# Mutating a nanobody against an NTF2 family protein

The target is a nuclear transport factor 2 (NTF2) family protein from Actinomycetota, possibly a single domain of it. The site combines a helical stretch bearing charged and polar side chains with neighbouring strands and loops that offer aromatic and other nonpolar surfaces.

Target sequence: MTQTTTPIVRPDPAGRRSAGRELLETLAARDFDRVLDCLETDATMRALLPSGPAEFHGAIQIVENLRTWFGCAHEFEVLNGTFDEVGGRPHVTWRFRLHPTPWGDDAWHVIEQQAYLHDGERIASIDLLCSGFQPDGLS

Starting nanobody (VHH, 114 residues): QVQLQESGGGLVQAGGSLRLSCAASGSTFPFILMGWYRQAPGKQREFVAISVDGRIKYAGSVKGRFTISRDNAKNTVYLQMNSLEPEDTAVYYCNVGRGFRHYWGQGTQVTVSA

Here is the predicted structure of the unmutated complex.
């Protein structure tokens, strides 16, 4: 599966930033307090993870799990990020390169996740696909 | 497999204290995420406190009264609850995680009488 990166910023018709674009920007900055601000308090996430399907209930649980996935790394690089629409749903992707992994593997790893959103002013739900942490095969 | 053993719940008068503990067994590594949630009858489960790799966060309603701590060698998380009020009455659940795996305890009842 290949996601075409779209550099063209989609206009916000009312001059407001979309919650999906803000999610991408704040997560890439690892600014988890601002990631939290993108979510409704009772937001939900359904994720397909390497460990199997998982559900997360409430913005705090969602954000603290994202923090455990990305926030503990000593080195963190943003390789790519896109914001577009698929089938009428906001669609956000991010690809990061980092070490150590959450379980302490100090080799560089790459992870990509794709999120399909339902939102109004804030994100109400996320459907997430996760590649898992893959050793950086270019090293 | 991973099993969580919660203890320390019970009945206490308002203003009193309780200490909850949750010991994880069956894991060869310490968990990165350890935390506490609670659920009162008829309400959604809500966040109470969390410890992630040495960083700690509390729900606003318990900050200053509750203290989370952990013992990584024992894979155990604690919640010291002081100045308890009737509104703290709930089933308290521990939650632990590492990588993409997370686990919930069975819950322990805390009841705070007026």
């Amino acid at each position: 599966m290949t996601q075409t990166t779209t550099p063209i910023v989609r206009p916000d018709p009312a001059g407001r930033r979309s919650a999906g674009r803000e999610l991408l920007e704040t997560l890439a900055a690892r600014d988890f307090d601002r990631v939290l601000d993108c979510l409704e308090t009772d937001a939900t996430m359904r994720a397909l993870l390497p460990s199997g399907p998982a559900e997360f209930h409430g913005a705090i649980q969602i954000v603290e799990n994202l923090r455990t996935w990305f926030g503990c790394a000593h080195e963190f690089e943003v390789l790519n990020g896109t914001f577009d629409e698929v089938g009428g749903r906001p669609h956000v992707t991010w690809r990061f390169r980092l070490h150590p992994t959450p379980w302490g593997d100090d080799a560089w790893h790459v992870i990509e996740q794709q999120a399909y959103l339902h939102d109004g002013e804030r994100i109400a739900s996320i459907d997430l696909l996760c590649s898992g942490f893959q050793p950086d095969g270019l090293s | 497999q991973v099993q969580l053993q919660e203890s320390g719940g019970g009945l206490v008068q308002a203003g009193g204290s309780l200490r909850l503990s949750c010991a994880a067994s069956g894991s060869t590594f310490p968990f990165i995420l350890m935390g506490w949630y609670r659920q009162a009858p008829g309400k959604q489960r809500e966040f109470v406190a969390i410890s992630v790799d040495g960083r700690i966060k509390y729900a606003g309603s318990v900050k200053g009264r509750f203290t989370i701590s952990r013992d990584n060698a024992k894979n155990t998380v604690y919640l010291q609850m002081n100045s308890l009020e009737p509104e703290d009455t709930a089933v308290y659940y521990c939650n632990v995680g590492r990588g993409f795996r997370h686990y919930w305890g069975q819950g322990t009842q805390v009841t705070v009488s007026a």

Residues are numbered sequentially along each chain, not by an antibody scheme. Every structure here, and every gain, loss or tie, is a computed estimate rather than a measurement. Each design is built on and compared with the current lead, initially the starting nanobody.

1. Does Asp53→Trp + Gly99→Arg make this nanobody a better binder? No, it is predicted to be a worse one. In the lead, Asp53 in CDR2 rests against the target's Cys72, while Gly99 in CDR3 only grazes the target's Trp69, Pro102 and Trp103. Both replacements add bulk, but the design has no reliable pose to show whether either is crowded.

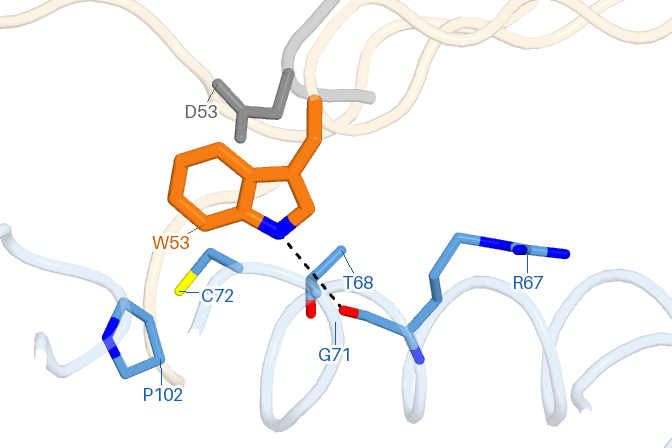
Asp53→Trp near the target's Arg67, Thr68 and Cys72, with the old side chain gray, the new one orange and target residues blue. These views use one predicted model apiece and draw its polar contacts as dashes; only those that persist from model to model count as bonds in the text.

2. Which direction does binding move with Leu33→Thr + Phe100→Met? Downward, by prediction. Leu33 in CDR1 leans on the target's Thr68, and Phe100 in CDR3 sits among the target's Leu49, Pro50, Trp69, Cys130, Gly132 and Phe133. Threonine is smaller and more polar than leucine, and methionine lacks a flat ring. Either could weaken packing, though the new contacts are uncertain.

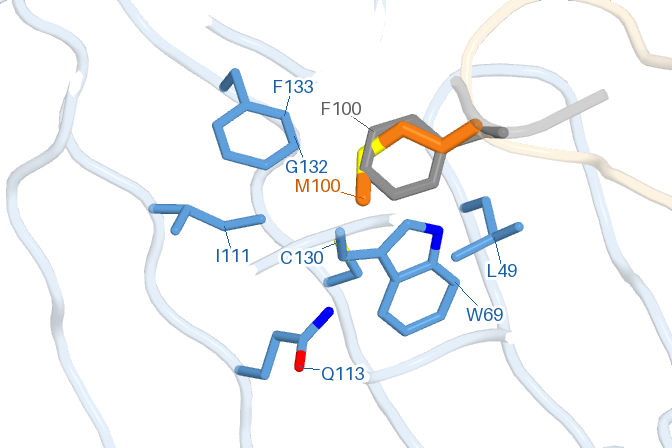
Phe100→Met with the target's Leu49, Trp69, Cys130 and Phe133.

3. Does Ile50→Leu + Phe100→Val make the nanobody stickier? No, it is expected to be less sticky. Ile50 in CDR2 lies against the target's Glu64, and leucine merely rearranges its branching, whereas valine strips away Phe100's ring. The latter is the likelier cause, but the mutations come together and yield no dependable pose.

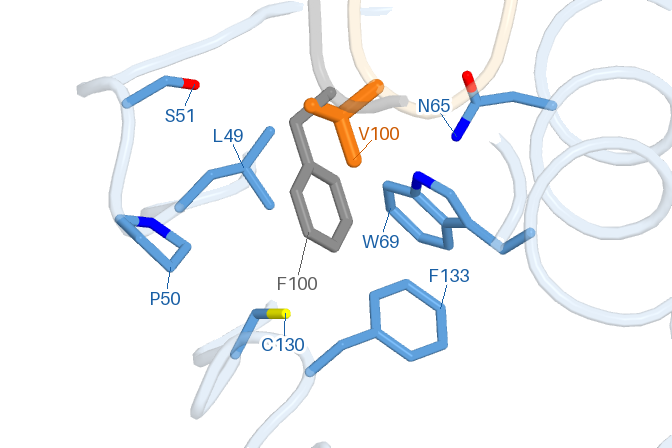
Phe100→Val with the target's Leu49, Pro50, Trp69 and Phe133.

4. Is Gly99→Arg alone an improvement? No, the design is predicted to bind worse, so this half of design 1 is enough for a loss. Its placement is uncertain. A long, charged side chain may not fit beside the target's Trp69, Pro102 and Trp103, or the loop may need glycine's backbone freedom.

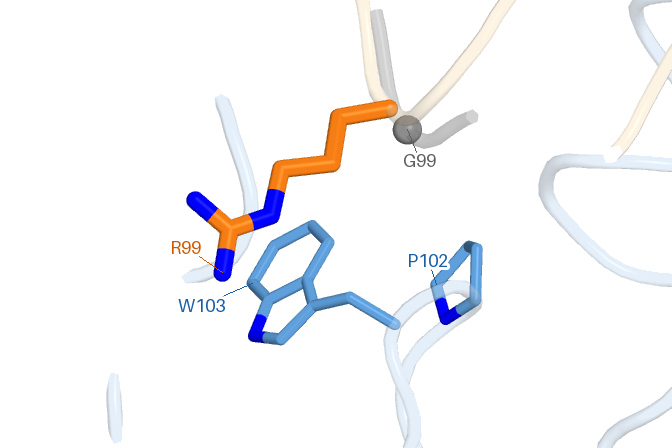
Gly99→Arg beside the target's Pro102 and Trp103.

5. Which way does Arg101→Asp move binding? Sharply upward in the prediction, and this becomes the current lead. Arg101 in CDR3 hardly reaches the target's Ser51, while the short, acidic aspartate hydrogen bonds to the target's Trp103. Elsewhere, the nanobody's Phe29 meets Trp103, its Leu33 reaches Asn65, and its Asn95 bonds to Gln61. Its Ile32 leaves the target's Pro102, and its Arg98 trades a bond to the target's Trp103 backbone for one to Pro102's. The new bond probably helps reseat the loop.

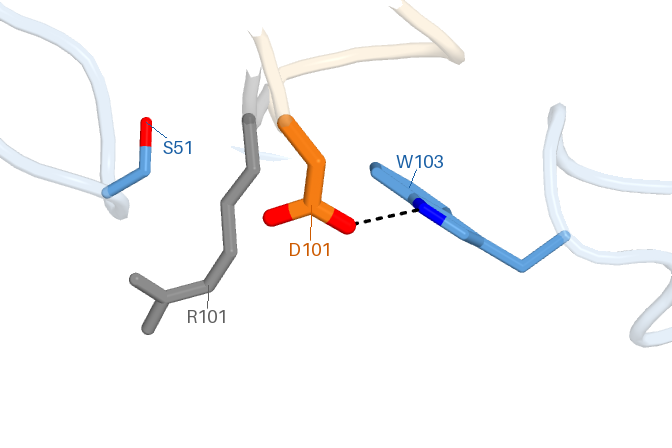
Arg101→Asp with the target's Ser51 and Trp103.

6. Does Phe100→Val alone make the new lead stickier? No, far less sticky, as modelled. Valine still touches the target's Pro50, Trp69, Cys130 and Phe133, but loses Leu49, Trp103, Ile111 and Gly132, along with a backbone hydrogen bond to Ser51. The nanobody's Arg98 and Gly99 also lose hydrogen bonds, and gains elsewhere do not compensate. This hydrophobic pocket apparently needs more filling than valine provides.

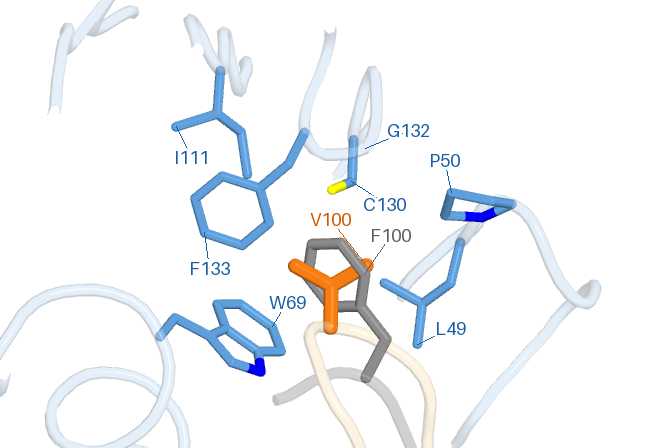
Phe100→Val among the target's Leu49, Pro50, Trp69, Ile111 and Phe133.

7. Does Arg55→Lys + Gly99→Tyr make a better binder? No, a much worse one is predicted. Arg55 in CDR2 lies against the target's like-charged Arg67, and lysine keeps that charge. Gly99 now makes backbone hydrogen bonds to the target's Thr68 and Trp69, a close approach that a tyrosine ring could obstruct. No trustworthy pose emerges to test that idea.

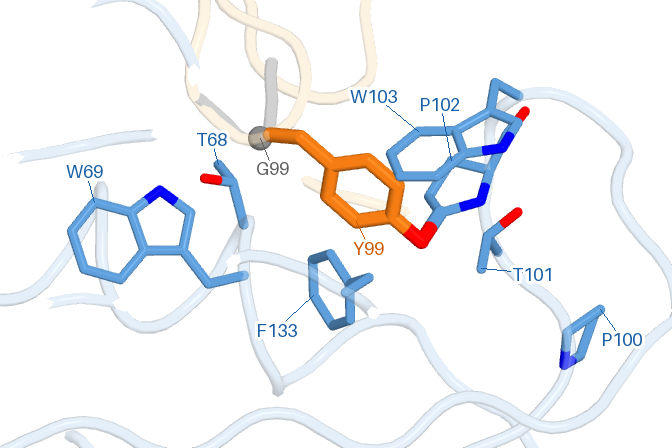
Gly99→Tyr near the target's Thr68, Trp69, Pro102 and Trp103.

8. Where does binding go with Gly99→Tyr + Phe100→Leu? Steeply down, by prediction. Bulk is added where the loop hugs the target's Thr68 and Trp69, and the aromatic ring is removed from the pocket next door. Leucine stays hydrophobic but has a different shape. The pose is unresolved, and the two effects cannot be separated.

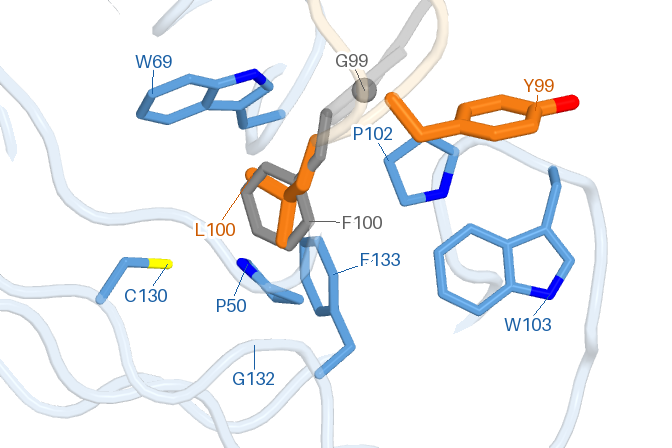
Gly99→Tyr + Phe100→Leu with the target's Pro50, Trp69, Trp103 and Phe133.

9. Is the nanobody stickier with Asn95→Asp + Phe100→Ile? No, it is expected to be much less sticky. Asn95, at the base of CDR3, hydrogen bonds to the target's Gln61, and aspartate replaces its donor group with a negative charge. Isoleucine, like valine, may underfill the pocket. Without a convincing pose, either could be responsible.

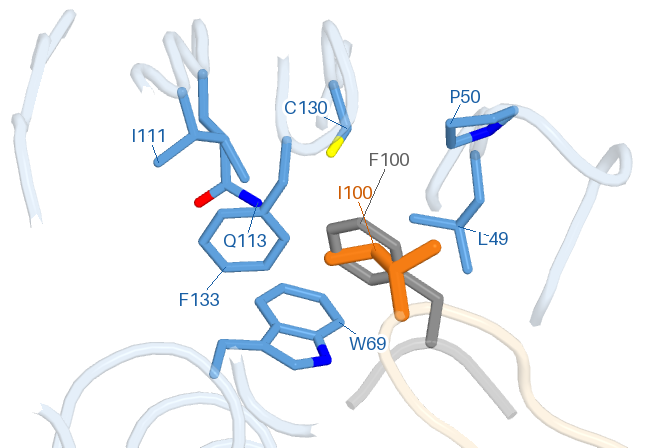
Phe100→Ile with the target's Leu49, Trp69, Ile111 and Phe133.

10. Does Phe29→Asn + Arg98→Lys improve the binder? No, it is predicted to be worse. Phe29 in CDR1 and Arg98 in CDR3 both lie against the target's Trp103, and Arg98 hydrogen bonds to it and to the target's Pro102. Asparagine keeps no lasting contact, and lysine only brushes those residues. The nanobody's Ile32 and Gly99 also let go of the target's Thr68. Lysine keeps the charge, but may lack the flat, bond-rich tip that suits arginine here.

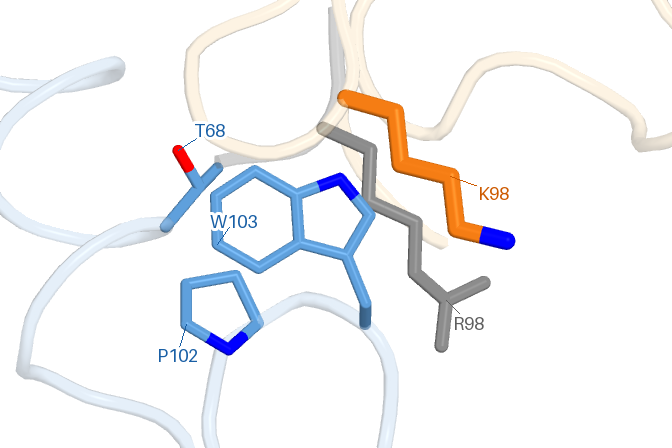
Arg98→Lys near the target's Thr68, Pro102 and Trp103.

11. Which direction does binding move with Gly54→Asp? Nowhere; the prediction stays about flat, and the lead is unchanged. Neither residue at this CDR2 position holds a contact with the target, so the added charge presumably faces solvent.

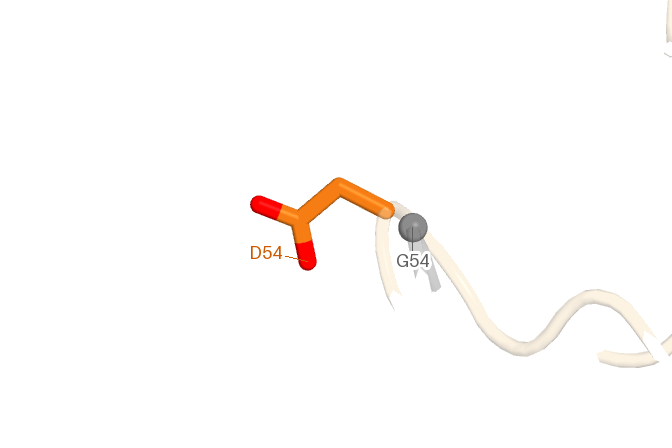
Gly54→Asp, with no target residue close enough to be drawn.

12. Does Leu33→Gly make the nanobody stickier? No, far less sticky by prediction. Leu33 spans Glu64, Asn65 and Thr68 on the target's helix, and glycine has no side chain to cover them. The design cannot be placed with confidence, but the loss suggests that nonpolar packing matters even against polar residues.

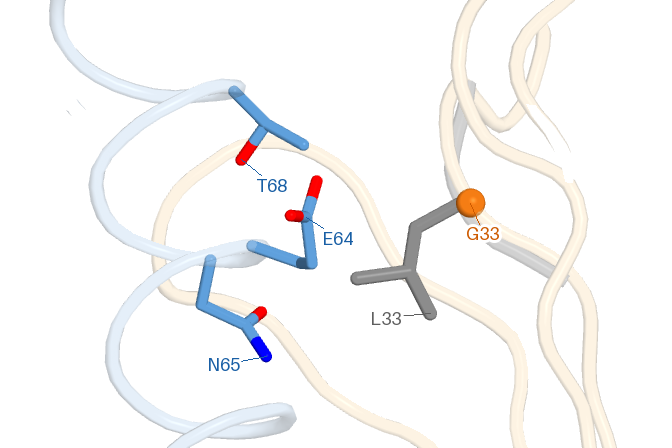
Leu33→Gly laid onto the earlier design's pose, with the target's Glu64, Asn65 and Thr68.

13. Does His102→Asn make a better binder? Yes, it is predicted to, and it becomes the current lead. Both residues at this CDR3 position touch the target's Phe56, so the contact changes lie elsewhere. In the framework, Tyr37 gains a hydrogen bond to the target's Gln61, Arg45 meets its His57, and Trp104 bonds to its Glu55 backbone. The nanobody's Phe29 leaves the target's Trp103, and its Ile32 and Gly99 release Thr68. Removing the histidine ring may let the framework settle closer.

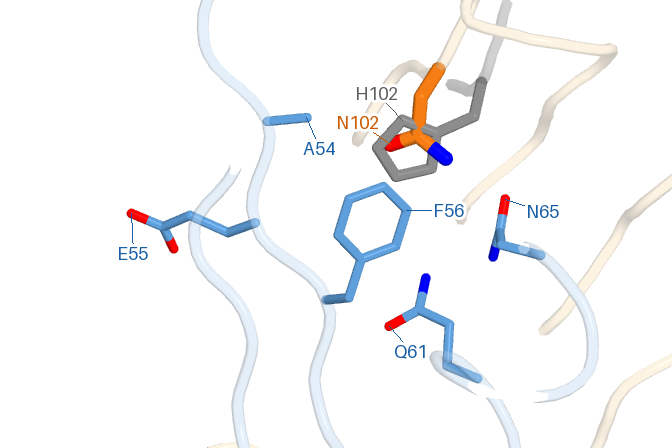
His102→Asn with the target's Glu55, Phe56, Gln61 and Asn65.

14. Which way does binding move with Ile50→Leu + Asn102→Leu? Upward, as modelled, and both mutations enter the current lead. Position 50 still touches the target's Glu64 and position 102 its Phe56, so the contacts do not explain the gain. Leucine plausibly suits an aromatic neighbour better than asparagine does, but neither mutation can take the credit alone.

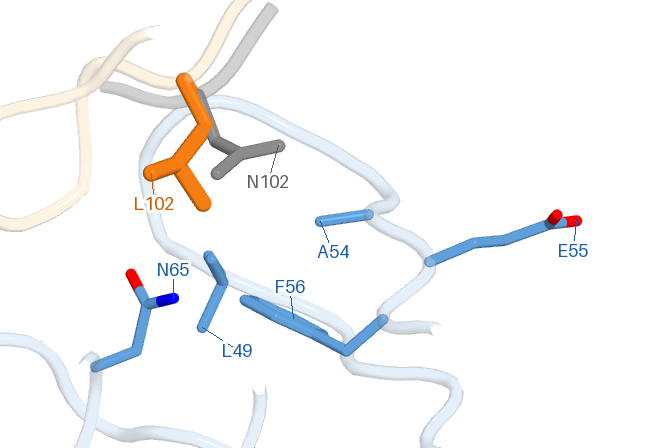
Asn102→Leu with the target's Leu49, Ala54 and Phe56.

15. Does Phe100→Ile + Asp101→Gly make the nanobody stickier? No, it is predicted to be far less sticky. The pair removes both the pocket-filling ring and the side chain that hydrogen bonds to the target's Trp103. No credible pose results, though designs 5 and 6 suggest that both losses could matter.

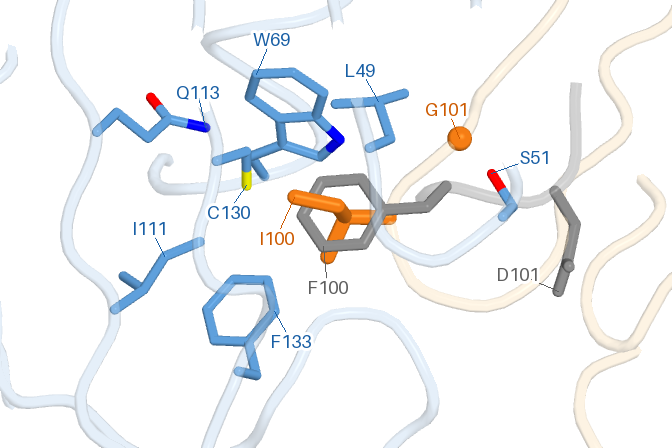
Phe100→Ile + Asp101→Gly with the target's Leu49, Ser51, Trp69 and Phe133.

16. Does Arg55→Tyr make a better binder? No, the prediction is much worse. In this lead, Arg55 forms a salt bridge with the target's Glu64 while lying against its Arg67. Tyrosine removes the like-charge pairing, but can only rest on Glu64. The nanobody's Leu33 also loses Glu64 and Asn65, and its Tyr37 loses the bond to Gln61. The salt bridge seems to outweigh any repulsion.

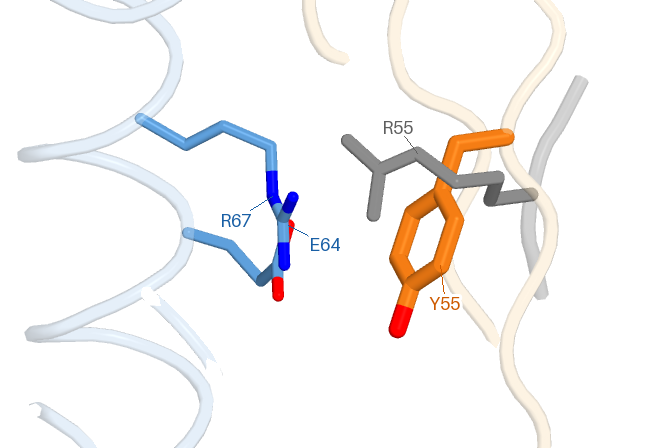
Arg55→Tyr with the target's Glu64 and Arg67.

The best overall is design 14, which differs from the start by Ile50→Leu + Arg101→Asp + His102→Leu. It is predicted to bind far better, with a confidently modelled interface.

Final sequence: QVQLQESGGGLVQAGGSLRLSCAASGSTFPFILMGWYRQAPGKQREFVALSVDGRIKYAGSVKGRFTISRDNAKNTVYLQMNSLEPEDTAVYYCNVGRGFDLYWGQGTQVTVSA

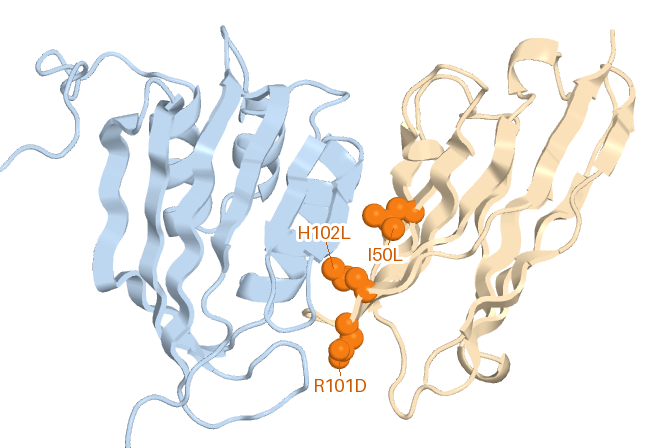
The final complex, with the target pale blue, the nanobody pale orange and the side chains that differ from the start as orange spheres.

So what does this target want? The predictions favor a CDR3 with phenylalanine at 100, filling the pocket around the target's Leu49, Trp69, Ile111 and Phe133, and aspartate at 101, bonding to its Trp103. They favor glycine at 99 and, less certainly, arginine at 98. At 102, asparagine is preferred to histidine against the target's Phe56, and leucine does better still when paired with Leu50.

Along the target's helix, the predictions favor the nanobody's Leu33 for packing and Arg55 for a salt bridge to Glu64. The nanobody's Tyr37 and Asn95 add hydrogen bonds to the target's Gln61, while its Arg45, Phe47 and Trp104 cover the target's His57 and Ile60. The changes to avoid, by these estimates, are bulk at 99, smaller or non-aromatic side chains at 100, stripping the side chain from 33, and giving up the positive charge at 55.